# Swapping side chains on a glyoxal reductase minibinder

The target is an archaeal glyoxal reductase: MPLSETMGAMEEAVDKGKTRYIGLSNFSLKQIMEAQEALRKYEIVSVQLEYNLMNRKVEKDILPYCERNGIAFMAYYPLAHGALLKKKDKLKNLCEKYNKTLAQVALNWLASKEKVFPIPRASNPYHVKENLGASGWRLSEEDIKKLEELFPLT

The starting design is a 64-residue minibinder: EVLSAFIFYEGDTAKAVVTYPPDSDPSVEEALKEVPPDGYVVKDAINVVGNDGLRRVLFTFRKR

Backbone model:
């Protein structure tokens, strides 16, 4: 389907009250830019993509673009589908320092990025409690740098 | 009906995510009740439909 037809359908959905804002899911930077150019009436306000300590690729292009254009970045799969839990040795000292779980540290790190909204799983009561512990506190700048050294951008 | 609510502080600003079941149509006003940040005011709010079909309100706050 041509992108212009897809974007026209999204604007029609806004006009009909089916949604209030236009957001994009799993688009490349080229596709995001083309989508913004195809809109006649509204602007893109959010994008939804995988972003976590084990997959930081969006930092190379999409995230800077969102920052420049005021676009909210919804960071999906904040624990890399569970793979991050296998890296507890790397995170042990930070988790102990803050008295937080690995998941809570990972979510807090995502939230340290200006336009990034971490999207934790919220369908299970036990996960809700753990996810709430990710908020209300802040990793220091030094510890953010340490995390990024432990999980380098590749 | 709310599934979760989180707030993340960044010094002079804060961000929040309030999550609702599929086919919900939460207002910004309803969602704000779940994340009432002391000392901050709403800067921006948007409703979104997530990749998972859940409905979310995203807030940006600034210090009073």
């Amino acid at each position: 389907m041509p992108l212009s037809e897809t974007m026209g359908a999204m604007e029609e959905a806004v006009d009909k009250g089916k949604t209030r804002y236009i957001g994009l899911s799993n688009f490349s930077l080229k596709q995001i830019m083309e989508a913004q150019e195809a809109l006649r009436k509204y602007e893109i306000v959010s994008v939804q993509l995988e972003y976590n300590l084990m997959n930081r690729k969006v930092e190379k292009d999409i995230l800077p673009y969102c920052e420049r254009n005021g676009i909210a970045f919804m960071a999906y799969y904040p624990l890399a589908h569970g793979a991050l839990l296998k890296k507890k040795d790397k995170l042990k000292n930070l988790c102990e320092k803050y008295n937080k779980t690995l998941a809570q540290v990972a979510l807090n790190w995502l939230a340290s990025k200006e336009k990034v909204f971490p999207i934790p799983r919220a369908s299970n009561p036990y996960h809700v409690k753990e996810n709430l512990g990710a908020s209300g506190w802040r990793l220091s700048e030094e510890d953010i740098k340490k995390l990024e050294e432990l999980f380098p951008l590749t | 009906e709310v599934l979760s609510a989180f707030i993340f502080y960044e010094g002079d600003t804060a961000k929040a995510v309030v999550t609702y079941p599929p086919d919900s149509d939460p207002s910004v006003e309803e969602a704000l009740k779940e994340v009432p940040p002391d000392g901050y005011v709403v800067k921006d709010a948007i409703n979104v439909v997530g990749n998972d079909g859940l409905r979310r309100v995203l807030f940006t706050f600034r210090k009073r």

All structures and binding outcomes here are computed, not measured.

## 1. K15E, V17I, D52S

In the starting binder, our first parent, K15 on strand 2 hydrogen-bonds to the backbone of target A111, K113, E114 and V116. It also rests against target F117, as does its neighbour V17. The binder's loop residue D52 only grazes target Y76.

The prediction flags these swaps for a large affinity loss, so the parent stays. No reliable bound structure emerges. Lysine can donate hydrogen bonds to backbone carbonyls while negatively charged glutamate cannot, which makes K15E the leading suspect.

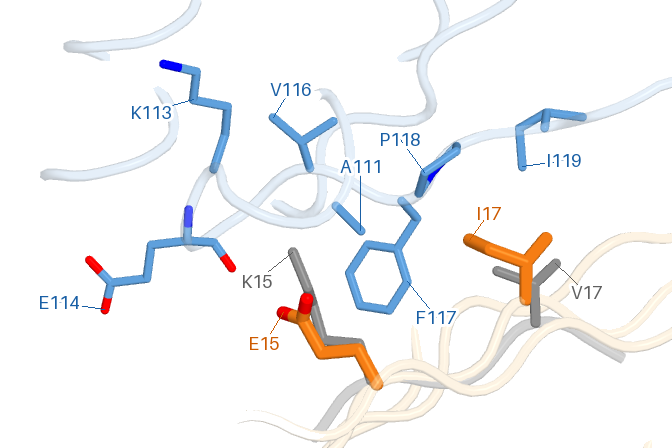
K15E and V17I laid onto the parent's pose, with old side chains in gray, new ones in orange and target residues, including A111, E114 and F117, in blue. Throughout, dashed lines are the polar contacts of just the one model drawn; some don't hold up in repeat predictions, and the text doesn't count them.

## 2. E10L, N47V, R56Y

Binder E10, on strand 1, brushes target A111 and S112. On strand 3, N47 hydrogen-bonds to target R20 and lies against Y21. On strand 4, R56 hydrogen-bonds to target Y76 and touches I119.

This variant is expected to bind more strongly than the parent, and it becomes the new parent. L10 settles against target A111 and makes a backbone hydrogen bond to R138. V47 keeps the contact with target Y21, and Y56 spans target M74 and I119. The old hydrogen bonds from positions 47 and 56 go, though binder N51 gains one to target Y76. Burying more nonpolar surface probably pays for the trade, but no single swap can claim the credit.

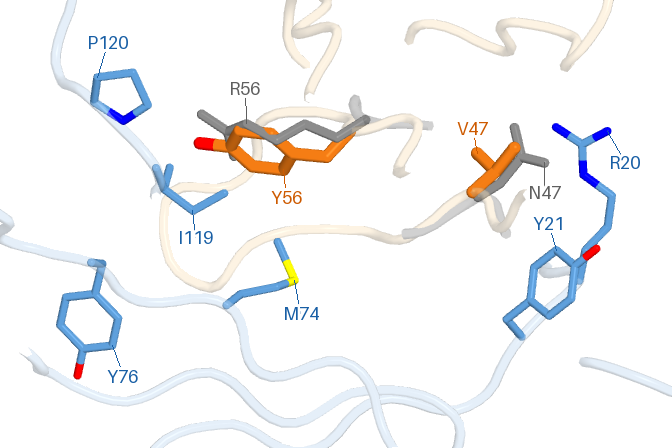
R56Y and N47V with target R20, Y21, M74, Y76 and I119.

## 3. F8W, K15M, L58R

Binder F8, on strand 1, sits against target A111 and P118. K15 bonds to the target backbone nearby, and L58, on strand 4, covers target M74 and F117.

Under these swaps, predicted binding is far worse, and the parent is kept. The variant cannot be placed with confidence, and each swap could plausibly hurt: tryptophan needs more room, methionine lacks lysine's hydrogen-bond donor, and arginine brings charge to a greasy patch.

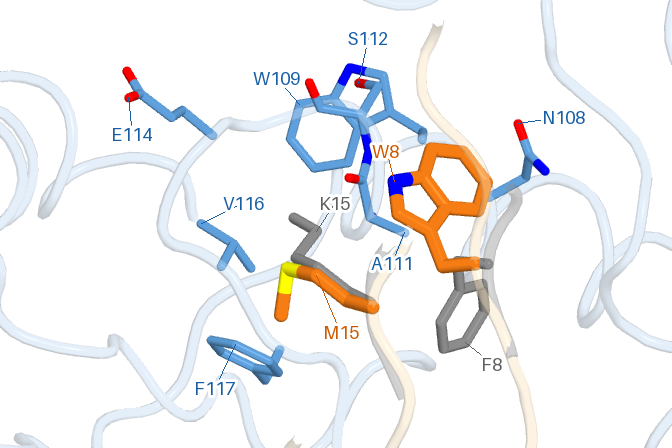
F8W and K15M laid onto the parent's pose, near target N108, A111, V116 and F117.

## 4. I7F, I46V, V47E

Binder I7 makes a backbone hydrogen bond to target S135. On strand 3, I46 touches target Y21 and V45, while V47 leans on that same tyrosine.

The mutant is computed to be strongly affinity-reducing and is dropped. F7 keeps the backbone bond, the shorter V46 loses target Y21, and E47 gains a salt bridge to target R20. Elsewhere, binder N51 loses the hydrogen bond it had gained to target Y76. An exposed salt bridge may be poor compensation, though these modest changes do not fully explain so large a fall.

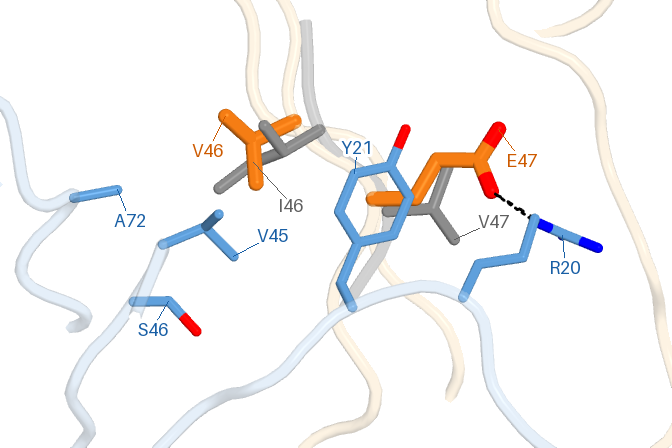
I46V and V47E with target R20, Y21, V45 and S46.

## 5. F6N, Y9E

Both swaps replace aromatic rings on the binder's first strand. F6 lies against target P120 and N131, while Y9 only skims target G136, W137 and R138.

Compared with the parent, the pair produces tighter predicted binding, and both swaps carry forward. N6 still touches target P120 and now hydrogen-bonds to N131. E9 makes a backbone hydrogen bond to target S135 and pairs backbone to backbone with G136, while binder F8 picks up target A134. The strand seems to sit more snugly along the target, which may matter more than glutamate's charge. Either swap could be responsible.

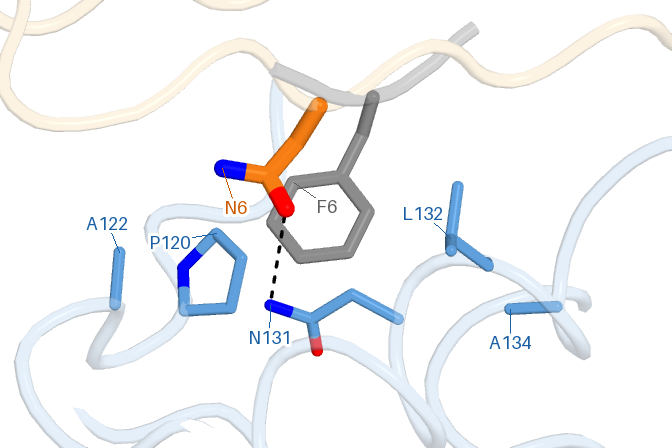
F6N with target P120, A122, N131 and A134.

## 6. E9N, A16L, D52R

Binder E9 makes backbone bonds to target S135 and G136. A16, on strand 2, has only a glancing contact with target F117, as D52 does with target Y76.

This step is flagged for a predicted affinity loss, so the parent stands. N9 preserves the backbone bonds, and L16 finds no lasting contact. R52 lands near the target's positively charged R121. That repulsion may outweigh a new salt bridge between binder D12 and target R138.

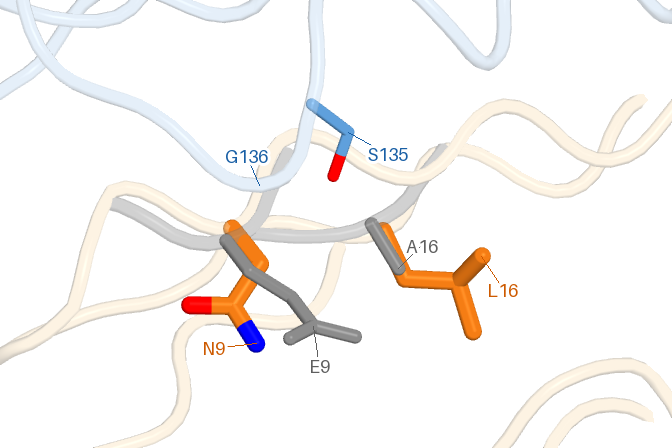
E9N and A16L with target S135 and G136.

## 7. K15N, G50Y

Binder K15 holds the target backbone between A111 and V116. G50, on strand 3, has no side chain and scarcely meets target Q48 and Y76.

The variant is expected to bind far more weakly than the parent and is set aside. Y50 makes broad contact with the target, including S25, Q48 and M74, and hydrogen-bonds to target S46 and the backbone of target V47. But N15 keeps only the contact with target F117, and the binder shifts, losing the bonds from N6, I7 and D25 to target N131, S135 and R20, respectively. Asparagine is probably too short to replace lysine, and the bulky tyrosine may push the binder out of place.

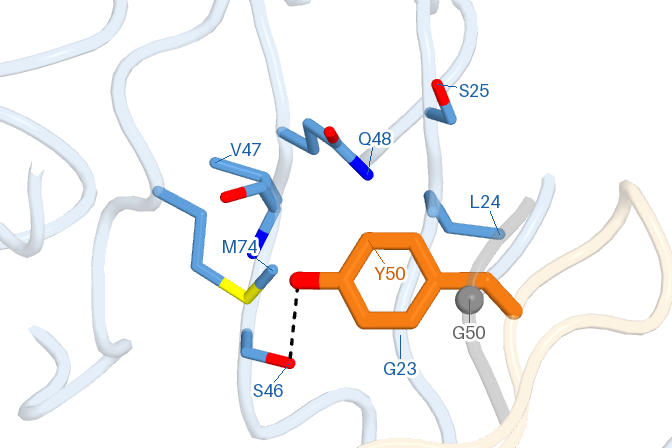
G50Y with the parent laid onto the new pose, among target S25, S46, V47, Q48 and M74.

## 8. F8L, K15W

Binder F8 nestles among target A111, P118 and A134. K15 bonds to the adjoining target backbone and lies along F117.

With these swaps, modelled binding is far worse, and neither is kept. There is no dependable structure to inspect. A rigid tryptophan is unlikely to reproduce the bonds of lysine's slender, charged tip, and leucine may fill the phenylalanine's space less well.

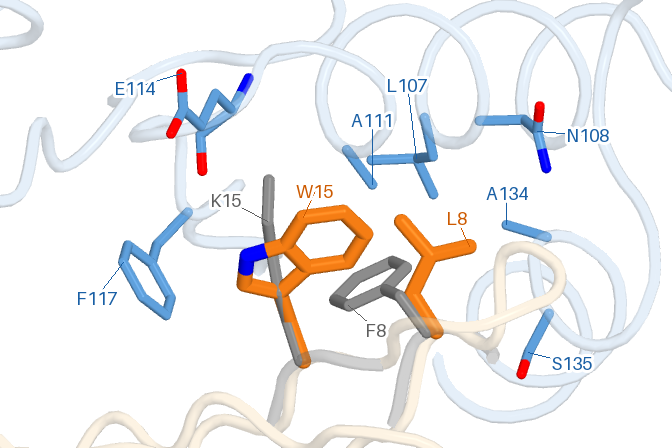
F8L and K15W laid onto the parent's pose, near target A111, E114, F117 and A134.

## 9. F8L, S27T

Leucine again replaces the binder ring that touches target A111, P118 and A134. The accompanying swap is at S27, a loop residue in faint contact with target R20.

The prediction classes this mutant as strongly affinity-reducing, and the parent remains. L8 touches target P118, A134 and S135 but no longer A111, while T27 has no consistent partner. Since S27 does so little at the interface, losing the ring is the likelier cause, although F8L is not tested alone.

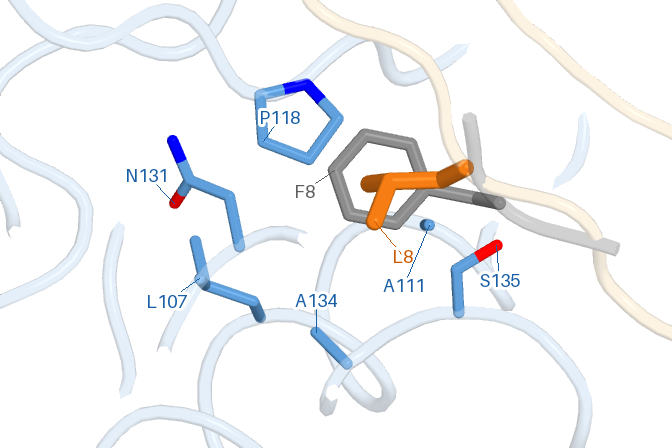
F8L with target A111, P118, A134 and S135.

## 10. K15F, Y56I

Binder K15 supplies hydrogen bonds to the target backbone around K113, and Y56 lies across target M74 and I119.

Relative to the parent, these swaps give much looser predicted binding and are discarded. The complex is too uncertain to read contacts from. Phenylalanine might suit the neighbouring target F117, but its side chain cannot donate lysine's hydrogen bonds. Isoleucine may also cover less surface than tyrosine.

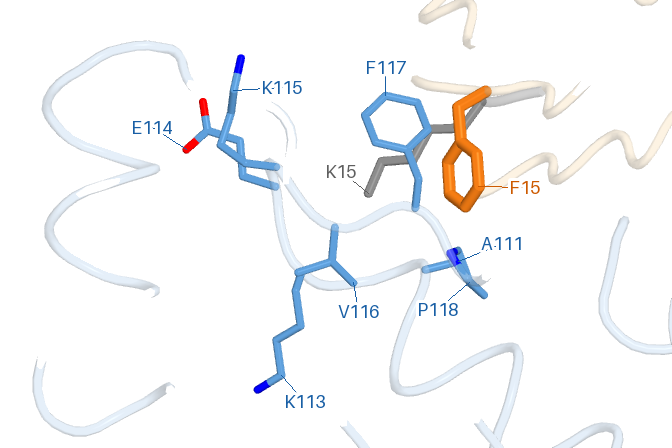
K15F laid onto the parent's pose, near target A111, K113, V116 and F117.

## 11. K15R, G50P

Here binder K15, bonded to the backbone of target A111, K113, E114 and V116, gives way to another positive residue. Proline replaces G50, at the fringe of target Q48 and Y76.

The pair is flagged for a large predicted affinity loss and is not carried forward. R15 retains those bonds except the one to target E114. P50 touches target G23 and Q48, but binder V49 loses its backbone bond to Q48, and binder V48 leaves target M74. Proline's constrained backbone may distort strand 3, so arginine cannot be blamed on this evidence alone.

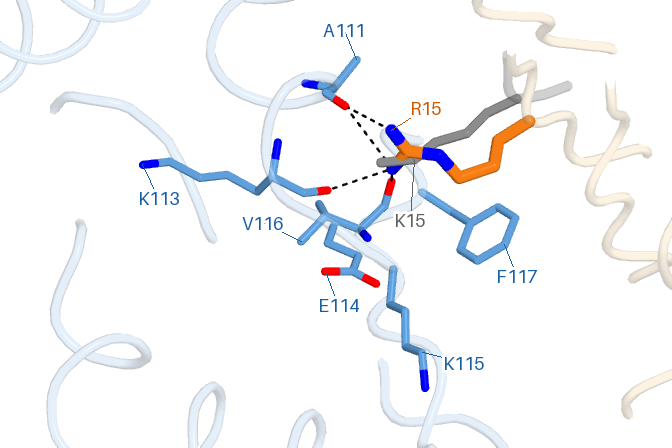
K15R with target A111, K113, E114, V116 and F117.

## 12. E9V, K15G

Binder E9 ties strand 1 to target S135 and G136, while K15 reaches from strand 2 to the target backbone around E114.

This variant is predicted to bind far more weakly, so the parent holds. No clear binding mode is found. Glycine removes the lysine side chain altogether, which probably costs more than a swap at position 9, where the contacts involve backbone.

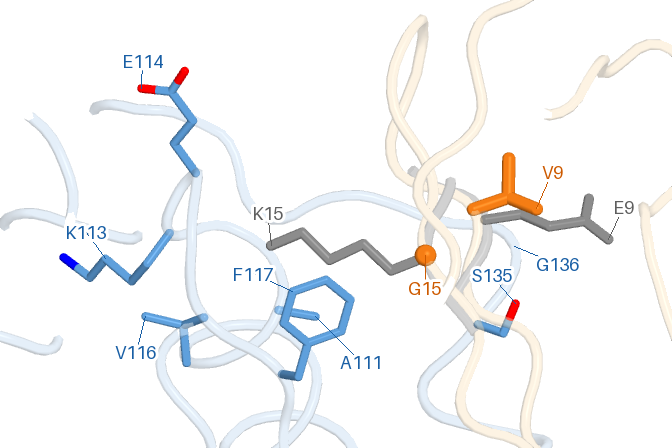
K15G and E9V laid onto the parent's pose, near target A111, E114, F117, S135 and G136.

## 13. N6S, F59L

Binder N6 touches target P120 and hydrogen-bonds to N131. F59, on strand 4, makes only marginal contact with target F117.

Under these swaps, predicted binding is about the same, and the parent is retained. S6 gives up target P120 but still bonds to N131, and L59 stays peripheral. A small polar side chain appears to be enough at position 6.

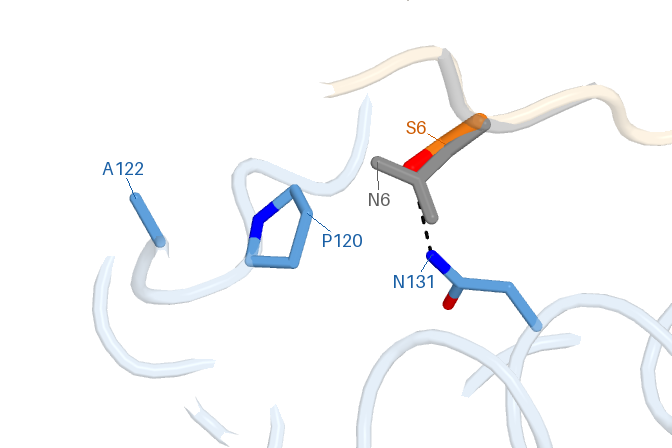
N6S with target P120, A122 and N131.

## 14. E9Y, K15L

Binder E9, bonded to target S135 and G136, returns to its original tyrosine. Leucine replaces K15, which engages target F117 and the backbone before it.

The mutant falls in the strongly affinity-reducing class by prediction and is dropped. Its position on the target is unresolved. The starting design has a defined interface with Y9, so suspicion falls mainly on leucine, whose side chain cannot hydrogen-bond.

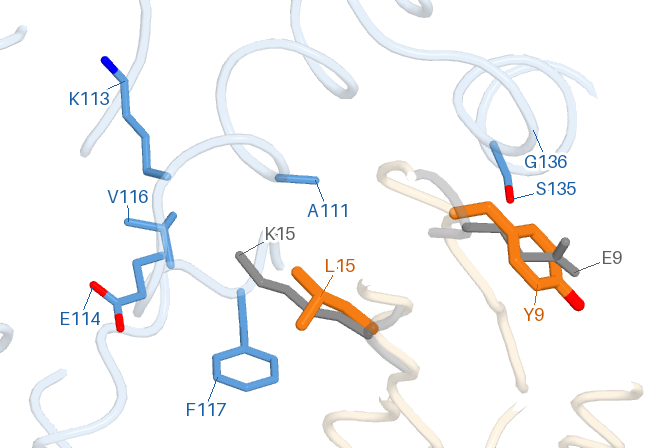
K15L and E9Y laid onto the parent's pose, near target K113, V116, F117, S135 and G136.

## 15. K15N, Y56K

In the parent, K15 bonds to the target backbone between A111 and V116, and Y56 shields target M74 and I119.

Against that parent, the swaps produce far looser computed binding, and neither survives. No trustworthy complex results. Asparagine probably falls short of the backbone, as in step 7, and lysine at 56 may be a poor substitute for a ring on nonpolar surface.

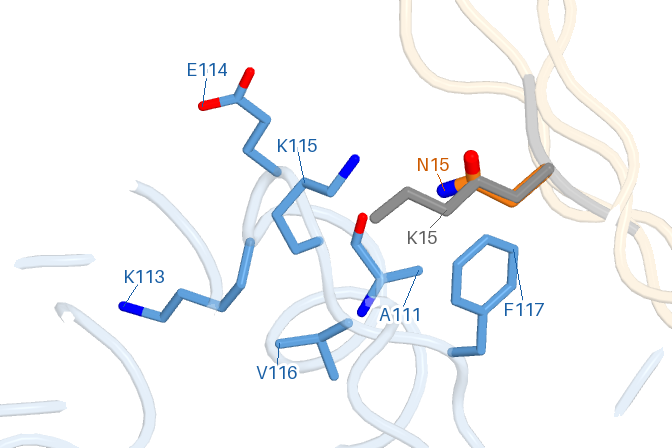
K15N laid onto the parent's pose, near target A111, K113, E114 and V116.

## 16. N6W, F8R, D25Q

Binder N6 meets target P120 and N131, and F8 sits among target A111, P118 and A134. In a binder loop, D25 forms a salt bridge with target R20.

The prediction flags a large affinity loss, leaving the parent in place. W6 moves to target F117 and P118, while R8 hydrogen-bonds to target N108 and loses P118 and A134. Q25 makes no stable contact, and binder E9 loses its backbone bonds. Strand 1 appears to be unseated, with the missing salt bridge a possible further cost.

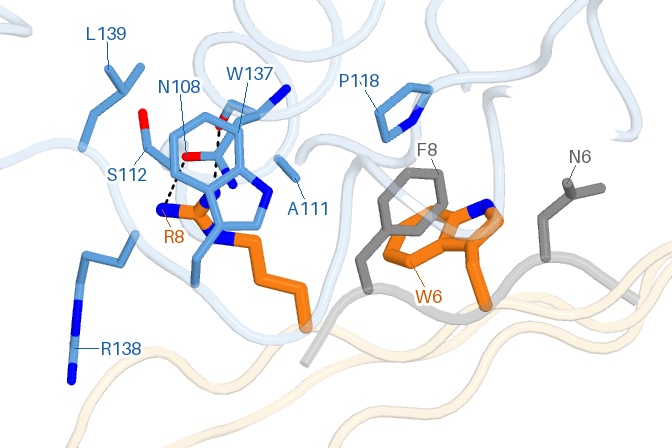
F8R and N6W with target N108, A111, S112, P118 and R138.

## The final design

The best design comes from step 5 and carries F6N, Y9E, E10L, N47V and R56Y: EVLSANIFELGDTAKAVVTYPPDSDPSVEEALKEVPPDGYVVKDAIVVVGNDGLRYVLFTFRKR

It is predicted to bind far better than the start, and its modelled interface is confident.

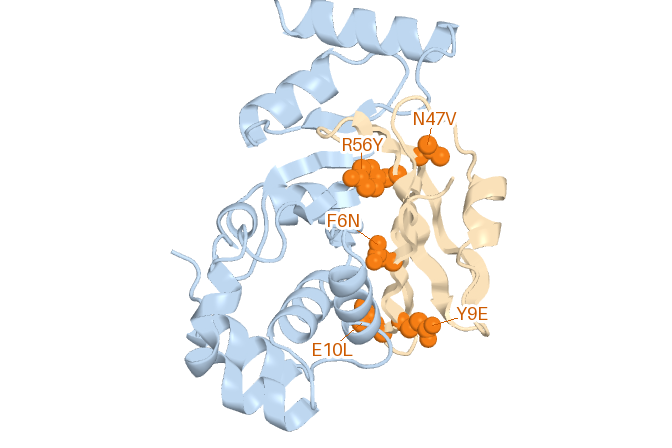
The final complex, with the target in pale blue, the binder in pale orange and the side chains that differ from the start as orange spheres.

## What this target wants from a binder

The predictions favor lysine at binder position 15, donating hydrogen bonds to the backbone of target A111, K113, E114 and V116, and phenylalanine at 8, set among target A111, P118 and A134. Every variant that replaces either is predicted to bind far worse, though each also carries other swaps.

Along the rest of strand 1, they favor a small polar residue at 6 for target N131, backbone bonds from 7 and 9 to the target's S135–G136 loop, and leucine at 10 against target A111. Nonpolar or aromatic side chains at binder positions 17, 46, 47, 48, 56 and 58 cover target Y21, V45, M74, F117 and I119. The best design also keeps the salt bridge from D25 to target R20, and the hydrogen bonds from V49 and N51 to target Q48 and from N51 to Y76.

With the caution that swaps come in groups, the predictions argue against tyrosine or proline at binder position 50, positive charge at 52 near target R121, and charged side chains at 8, 47 or 58. They also disfavor gaining new contacts at the expense of the existing backbone hydrogen bonds.